# An antibody Fv against a mycobacterial ANTAR domain-containing protein

The target was an ANTAR domain-containing protein from Mycobacteriaceae.

Target sequence: MTALEDHGVRQYAEGVLVGLKRCTLDAASDEIARSSQRHHLDSQRVAQALVRLAQDIDPEADSNATAVARFEWGALLAGRH

Starting Fv, numbered sequentially along each chain: VH: EVQLQESGPSLVKPSQTLSLTCSVTGDSVASKFISWIRKFPGNKLEYMGYINEDGDTNYHPSLKSRISITRDTSKNQHYLQLSSVTTEDTATYYCANTPYLYWGEGTLVTVSA VL: DIVLTQSPATLSVTPGDSVSLSCRASQSIDDDLHWYQQKSHESPRLLIKYASESLSGIPSRFSGSGSGTDFTLSINSVETEDFGMYFCQQVDSEPYTFGGGTKLEIK

Here is the predicted structure of the unmutated complex.
């Protein structure tokens, strides 16, 4: 990802949650922020892990953020389609 | 698969420092976020604190003056130190990978003269 | 500190019974409550996260409900493997705290 796409990954993660949960953008943003706070991880990294999991891309280098995203949203993602 | 194993002395004298090691196998990146929890006689659980992926720590306020959680990423090990122990620190001590999916087997530490 | 009060302290049942375990918080914690099972000689296992959310690998007979201050873990048709201790944990505010536990034992 480029530096510009890194700045946009939070918005992509919000879009993933809106699409899956049919919630507002504010609710999606709050959920990502709560997950970041609960797990003491940078919200950019949490958002990136969610976007990668939504694409079925398994990140090799950030297993802790992936573990957090699987914990938070794994069941939601498995229920799509 | 991730496995956690606590190790250290099973008997510690009052006023000494309790020192435990959590050894992690199976996933070296996941070993960077470890919480410590203890279970007292009578089945009461207490969340003691954590060290996160960035090395930041957070401690239960009642323990903050006596506790230190550290790690050595080259050995895949995390360490708990609890100073000035009393018999009230007798408990089974667990390390757990956050978000709490993998727990160690626990190690009983008895504080007794 | 947020106090979690679990009741009953002990629940004696026959396999096949359906049971409910209570956890009450001293203040609102929204849905920030986890349920754990700990069988004899085993480490705790996470059963339910965020009051009601299921986890992969946990039997569907376990379910959670509640929000705010009153929470319930339900076990539909208890099996012999389910006997042991059950703990709630709040993750709303540090320091995170656990309830005193409910022992589920065979009648």
């Amino acid at each position: 990802m480029t530096a510009l796409e890194d700045h946009g990954v939070r918005q992509y993660a919000e879009g993933v949650l809106v699409g899956l949960k049919r919630c507002t953008l504010d609710a999606a943003s709050d959920e990502i922020a709560r997950s970041s706070q609960r797990h003491h991880l940078d919200s950019q990294r949490v958002a990136q892990a969610l976007v990668r999991l939504a694409q079925d891309i398994d990140p090799e280098a950030d297993s802790n953020a992936t573990a957090v995203a699987r914990f938070e949203w794994g069941a939601l993602l498995a229920g799509r389609h | 698969e991730v496995q956690l194993q606590e190790s250290g002395p099973s008997l510690v004298k009052p006023s000494q420092t309790l020192s435990l090691t959590c050894s992690v196998t199976g996933d070296s990146v996941a070993s960077k976020f470890i919480s410590w929890i203890r279970k007292f006689p009578g089945n009461k659980l207490e969340y003691m604190g954590y060290i996160n992926e960035d090395g930041d720590t957070n401690y239960h306020p009642s323990l903050k003056s006596r506790i230190s959680i550290t790690r050595d990423t080259s050995k895949n090990q995390h360490y708990l130190q609890l100073s000035s122990v009393t018999t009230e620190d007798t408990a089974t001590y667990y390390c757990a990978n956050t978000p709490y999916l993998y727990w160690g087997e626990g190690t009983l530490v008895t504080v007794s003269a | 500190d947020i106090v979690l009060t679990q009741s009953p302290a002990t629940l004696s049942v026959t396999p096949g019974d359906s049971v409910s375990l209570s956890c009450r918080a001293s203040q609102s914690i929204d849905d920030d409550l986890h349920w754990y099972q700990q069988k004899s000689h085993e480490s705790p296992r996470l059963l339910i996260k965020y009051a009601s959310e299921s986890l992969s690998g946990i039997p569907s007979r376990f379910s959670g409900s509640g929000s705010g201050t009153d929470f319930t873990l339900s076990i539909n048709s208890v099996e012999t493997e389910d006997f042991g201790m059950y703990f709630c944990q709040q993750v709303d505010s540090e320091p995170y705290t656990f309830g005193g536990g409910t022992k589920l034992e065979i009648k």

All structures and effects on binding described here were computational predictions, and none was measured.

## The interface rim and heavy CDR-H2

The first mutant, heavy D27P + light L55R, left predicted binding essentially unchanged. Neither position, in CDR-H1 and CDR-L2 respectively, had a lasting contact with the target before or after, which probably explained why the changes in charge were tolerated. The starting design remained the parent sequence.

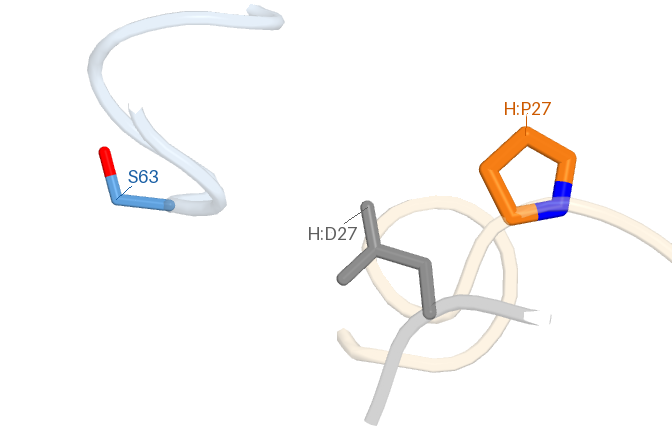
Heavy D27P near target S63, with the old side chain gray, the new one orange and target residues blue. Throughout, dashed lines are the polar contacts of just the one model drawn; the description keeps to bonds found in a majority of the models.

Heavy N52S + light H34Y was predicted to be harmless, and was not kept. In CDR-H2, the shorter serine lost the asparagine's hydrogen bond to the backbone of target H40. In CDR-L1, tyrosine rested against target F71, which histidine had only grazed. The loss and gain may have cancelled, or both may have mattered little.

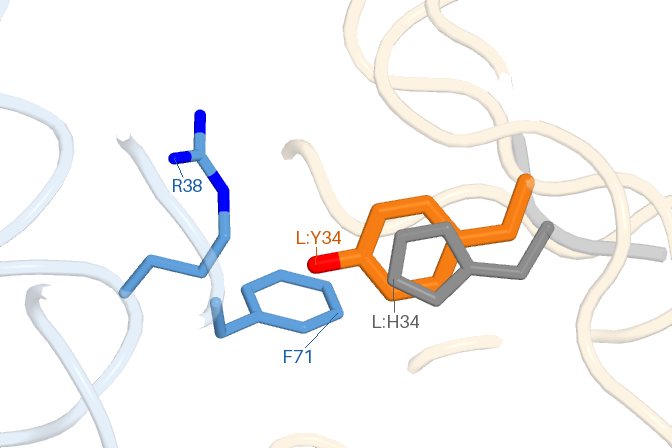
Light H34Y with target R38 and F71.

With heavy V29A + heavy E53D, predicted binding was stronger, and this mutant became the parent sequence. Alanine in CDR-H1 lay against target S63, as valine had. Aspartate in CDR-H2 preserved the salt bridge to target R45, gave up contact with target L41 and added a hydrogen bond to target N64. The shorter acid plausibly fitted this polar patch better, although the two mutations were not tested apart.

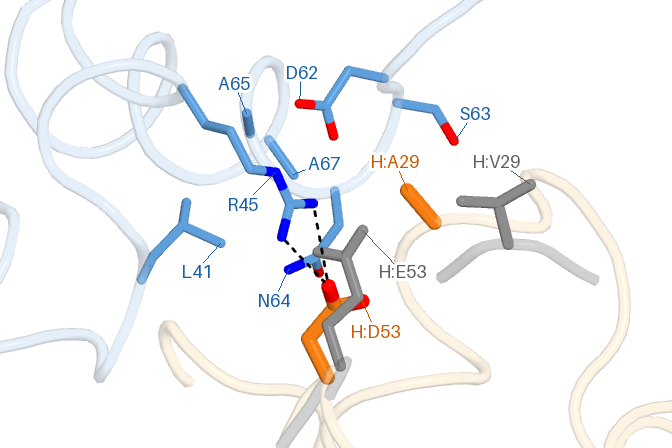
Heavy E53D and heavy V29A with target residues including L41, R45, S63 and N64.

## Heavy CDR-H1 and the CDR3 loops

Heavy F33P + heavy L101V + light Y96W was predicted to be helpful, and all three mutations were carried forward. In CDR-H1, phenylalanine had leaned on target H40, whereas proline met target N64. Hydrogen bonds formed from the heavy S31 backbone to target N64 and from heavy N52 to the target H40 backbone. Valine in CDR-H3 lost leucine's contact with target F71, and tryptophan in CDR-L3 only brushed target R38. Proline may have shaped its loop to suit target N64, but its share of the gain was not isolated.

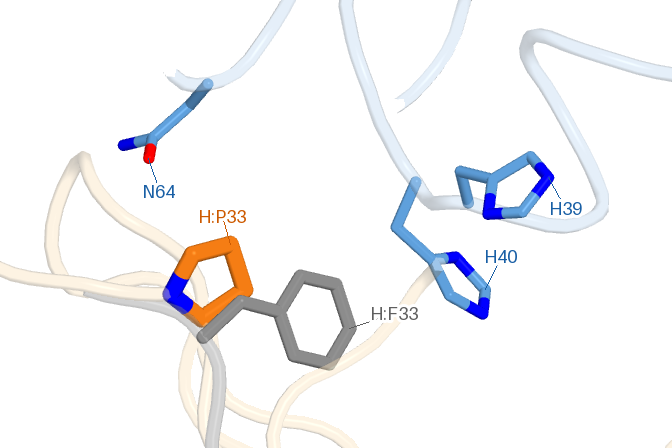
Heavy F33P with target H39, H40 and N64.

Predicted binding was weaker for heavy P33Q + heavy V101D, so the parent sequence stood. Glutamine hydrogen-bonded to the backbone of target H39, but target N64 lost both its packing with proline and its bond to heavy S31. Aspartate, like valine, made no consistent target contact. A looser CDR-H1 or an unpartnered charge in CDR-H3 could have been responsible.

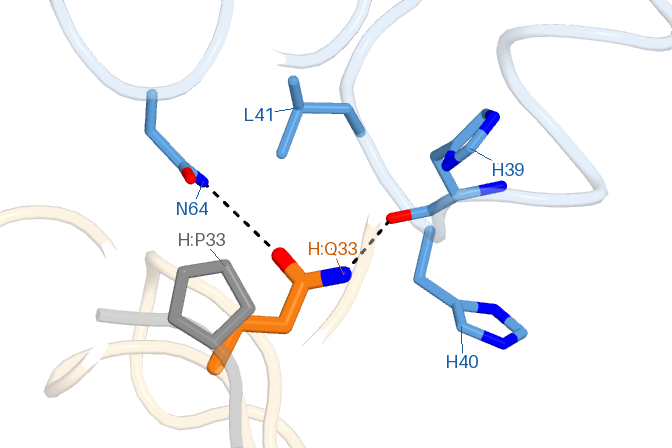
Heavy P33Q with target H39, H40, L41 and N64.

The CDR-H1 mutant heavy A30S + heavy S31G made no appreciable difference to predicted binding and was set aside. Heavy position 30 did not engage the target with either side chain. Glycine retained the hydrogen bond to target N64, understandably, since that bond came from the backbone.

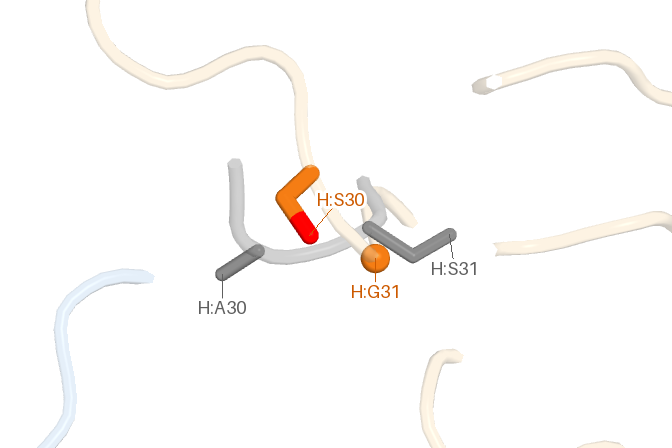
Heavy S31G and heavy A30S, with no target residue near enough to be drawn.

Heavy K32F + heavy V101D was predicted to be very harmful and was discarded. Lysine in CDR-H1 had hydrogen-bonded to target N64, which the nonpolar phenylalanine scarcely reached, and aspartate again found no target partner. The Fv shifted on the target, losing the hydrogen bonds from heavy S31 and heavy N52. Both mutants containing heavy V101D had now fared poorly, but each had also disturbed contacts with target N64, leaving the blame uncertain.

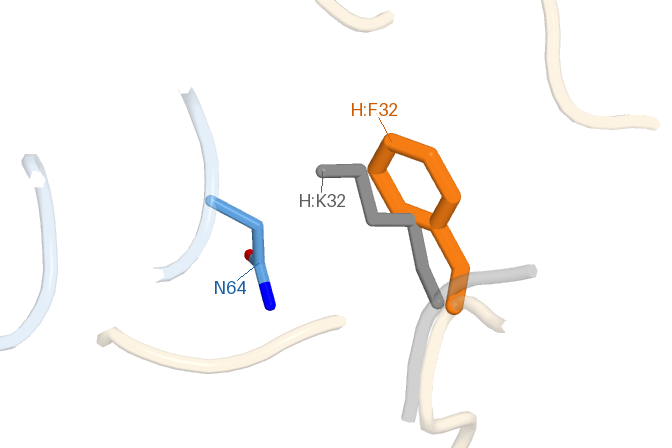
Heavy K32F with target N64, the old binder superimposed on the new pose.

## Heavy CDR-H2 and its neighbors

Heavy S31G + heavy N52L + light E94D gave much weaker predicted binding and was not retained. Leucine still touched target H40, but its side chain could not hydrogen-bond to that residue's backbone. In CDR-L3, the shortened acid bonded to target Q37 instead of H40, and elsewhere heavy D53 lost its bond to target N64. Since heavy S31G and the loss of the asparagine's bond had each been tolerated earlier, leucine's bulk or the shorter reach of light D94 seemed the likelier cause.

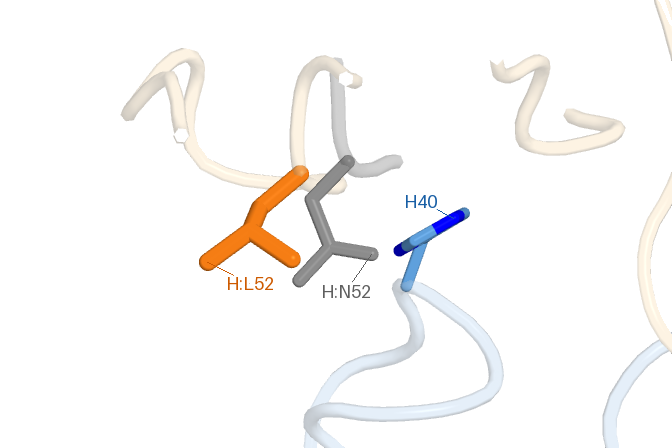
Heavy N52L with target H40, the old binder superimposed on the new pose.

For heavy S31G + heavy N52T + heavy D53I, predicted binding was far weaker, and the parent sequence was kept. Glycine held its backbone bond to target N64, while threonine touched target H40 without hydrogen-bonding. Isoleucine settled against target L41 but gave up the salt bridge to target R45 and the hydrogen bond to target N64. Those polar contacts were apparently worth more than the new packing and any relief from repulsion by nearby target D62.

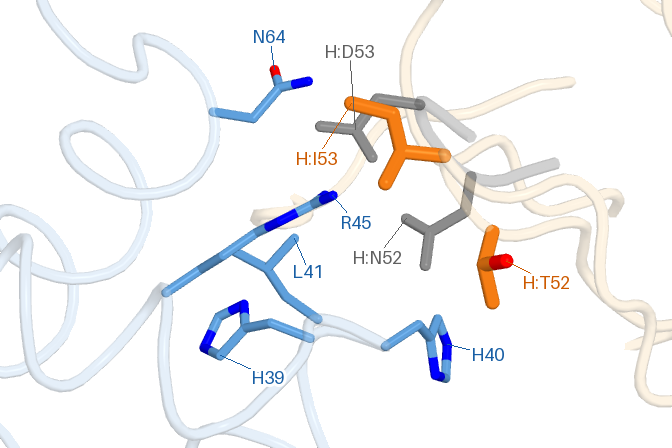
Heavy D53I and heavy N52T with target H39, H40, L41, R45 and N64.

## Around target S63, N64 and F71

Heavy A30S + light L55M was predicted to be harmless, and the parent sequence stayed as it was. This time serine hydrogen-bonded to target S63, and methionine in CDR-L2 reached target F71, where neither original residue had held a contact. The added contacts did not explain the lack of change.

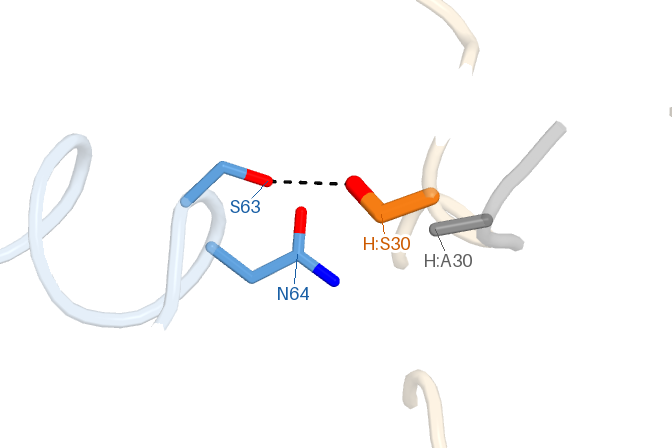
Heavy A30S with target S63 and N64.

The mutant heavy K32F + light W96Y weakened predicted binding and was dropped. Phenylalanine lay against target N64 but could not replace lysine's hydrogen bond. The restored tyrosine in CDR-L3 packed against target R38 and H40, while heavy N52 lost its bond to the target H40 backbone. This second setback with heavy K32F suggested a preference for a polar partner beside target N64, though the light-chain reversion may have contributed.

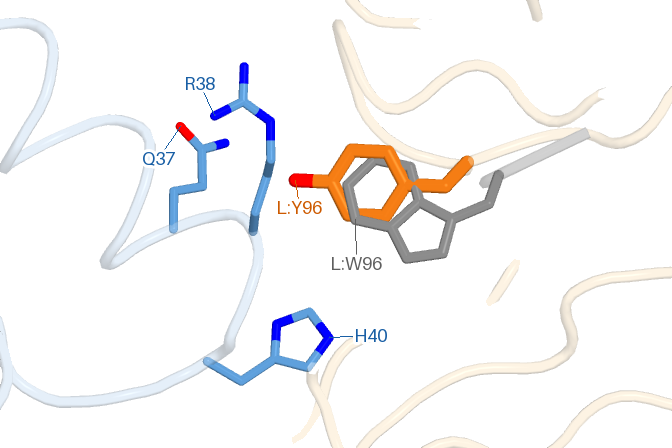
Light W96Y with target Q37, R38 and H40.

## Heavy Y50 and the light-chain face

Heavy Y50R + light K49R was predicted to be severely harmful and was rejected. In the parent sequence, the CDR-H2 tyrosine both packed against and hydrogen-bonded to target H40. The framework lysine lay along target F71 and bonded to its backbone. The mutant could not be placed reliably on the target, so its contacts were unknown. Arginine may have been a poor substitute for the aromatic ring, or too bulky for the lysine's site.

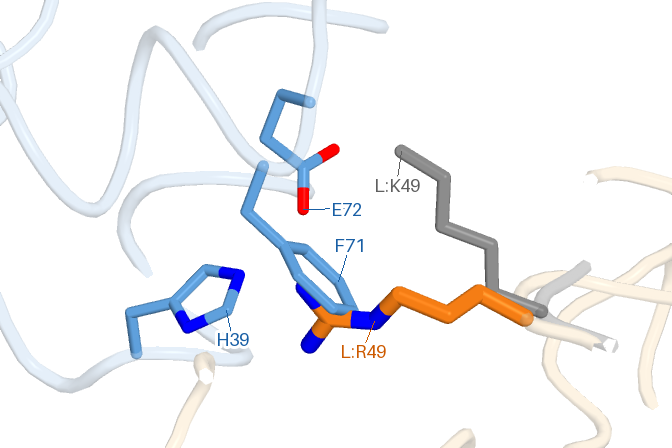
Light K49R with target H39, F71 and E72, the mutant superimposed on the earlier design's pose.

Predicted binding was much weaker with heavy Y50K + light D32K + light D92S, which was also rejected. Besides removing the tyrosine at target H40, it eliminated salt bridges from light D32 in CDR-L1 to target R34 and R38, and from light D92 in CDR-L3 to target R34. No trustworthy bound arrangement emerged. Repulsion between the new light-chain lysine and the target arginines was plausible, but loss of heavy Y50 was common to this mutant and the previous one.

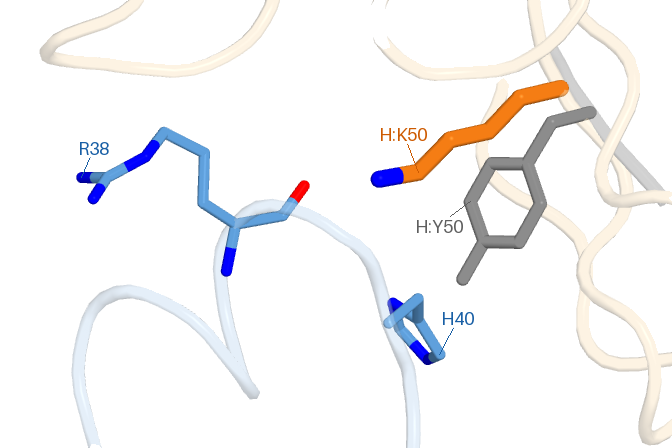
Heavy Y50K with target R38 and H40.

## The loops along target N64 to F71

Heavy K32L + heavy P33F was predicted to be harmful and was not adopted. Leucine packed against target N64 and hydrogen-bonded to it through the backbone, while the returning phenylalanine only skimmed target H39, H40 and N64. Heavy N52 again lost its bond to target H40. The result fitted a preference for lysine followed by proline in CDR-H1, without separating their roles.

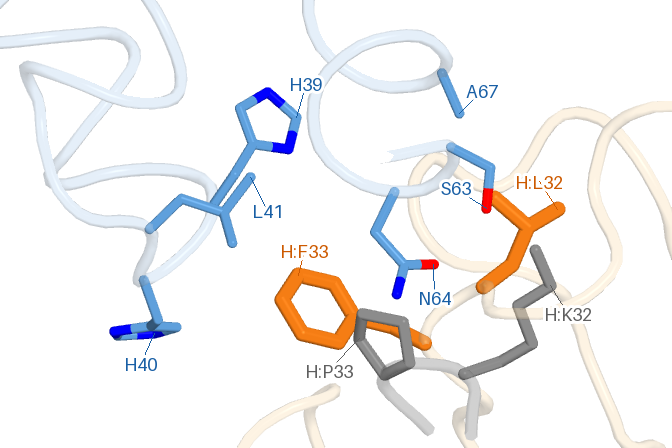
Heavy K32L and heavy P33F with target H39, H40, L41, S63, N64 and A67.

With heavy P99L + light W96Q, predicted binding was stronger, and both mutations entered the parent sequence. In CDR-H3, proline had touched target H39, V68 and F71, whereas leucine lay against target A67 and F71. Glutamine in CDR-L3 gave up tryptophan's marginal contact with target R38. Elsewhere, heavy V101 reached target F71 and light D31 gained salt bridges to target R34 and R38, although heavy S31 lost its bond to target N64. Leucine may have suited the nonpolar helix face, or removing the bulky tryptophan may have let neighboring loops settle.

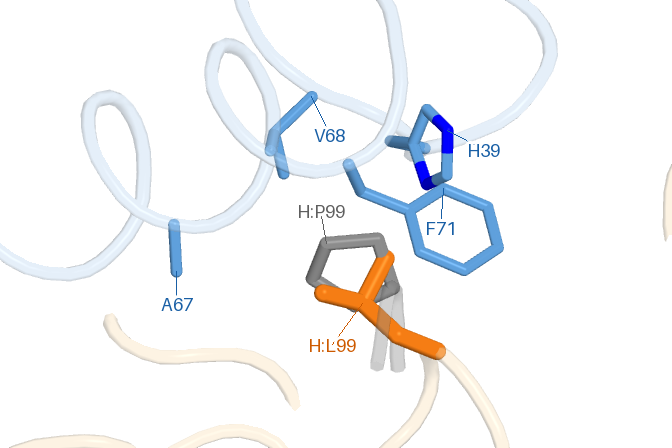
Heavy P99L with target H39, A67, V68 and F71.

## The interface as a whole

That last mutant was the best design, with a confidently modelled interface and far stronger predicted binding than the start. Its net changes were heavy V29A + F33P + E53D + P99L + L101V, together with light Y96Q.

Final sequence: VH: EVQLQESGPSLVKPSQTLSLTCSVTGDSAASKPISWIRKFPGNKLEYMGYINDDGDTNYHPSLKSRISITRDTSKNQHYLQLSSVTTEDTATYYCANTLYVYWGEGTLVTVSA VL: DIVLTQSPATLSVTPGDSVSLSCRASQSIDDDLHWYQQKSHESPRLLIKYASESLSGIPSRFSGSGSGTDFTLSINSVETEDFGMYFCQQVDSEPQTFGGGTKLEIK

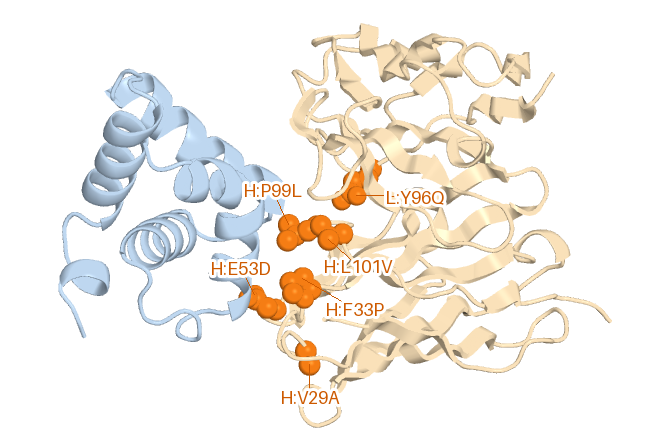
The final complex, with the target pale blue, the binder pale orange and side chains that differ from the start as orange spheres.

The predictions favored acids opposite the target's arginines: light D31 and D32 facing R34 and R38, and heavy D53 bridging R45 while hydrogen-bonding to N64. Around target H40 they favored an aromatic ring and hydrogen-bond partners, supplied by heavy Y50, light E94 and the more replaceable heavy N52. Lysine and proline at heavy positions 32 and 33 appeared to suit target N64. Target F71 was best served by nonpolar packing from heavy L99 and V101 and light L46 and Y50, with light K49 bonding to its backbone.

The predictions disfavored mutants that put a basic residue at heavy 50 or light 32, a hydrophobic one at heavy 32, 52 or 53, an acid at heavy 101 or a shorter acid at light 94, although each of these mutations came with others. Changes at heavy 27, heavy 30 and light 55 brought no predicted gain, even when they added contacts.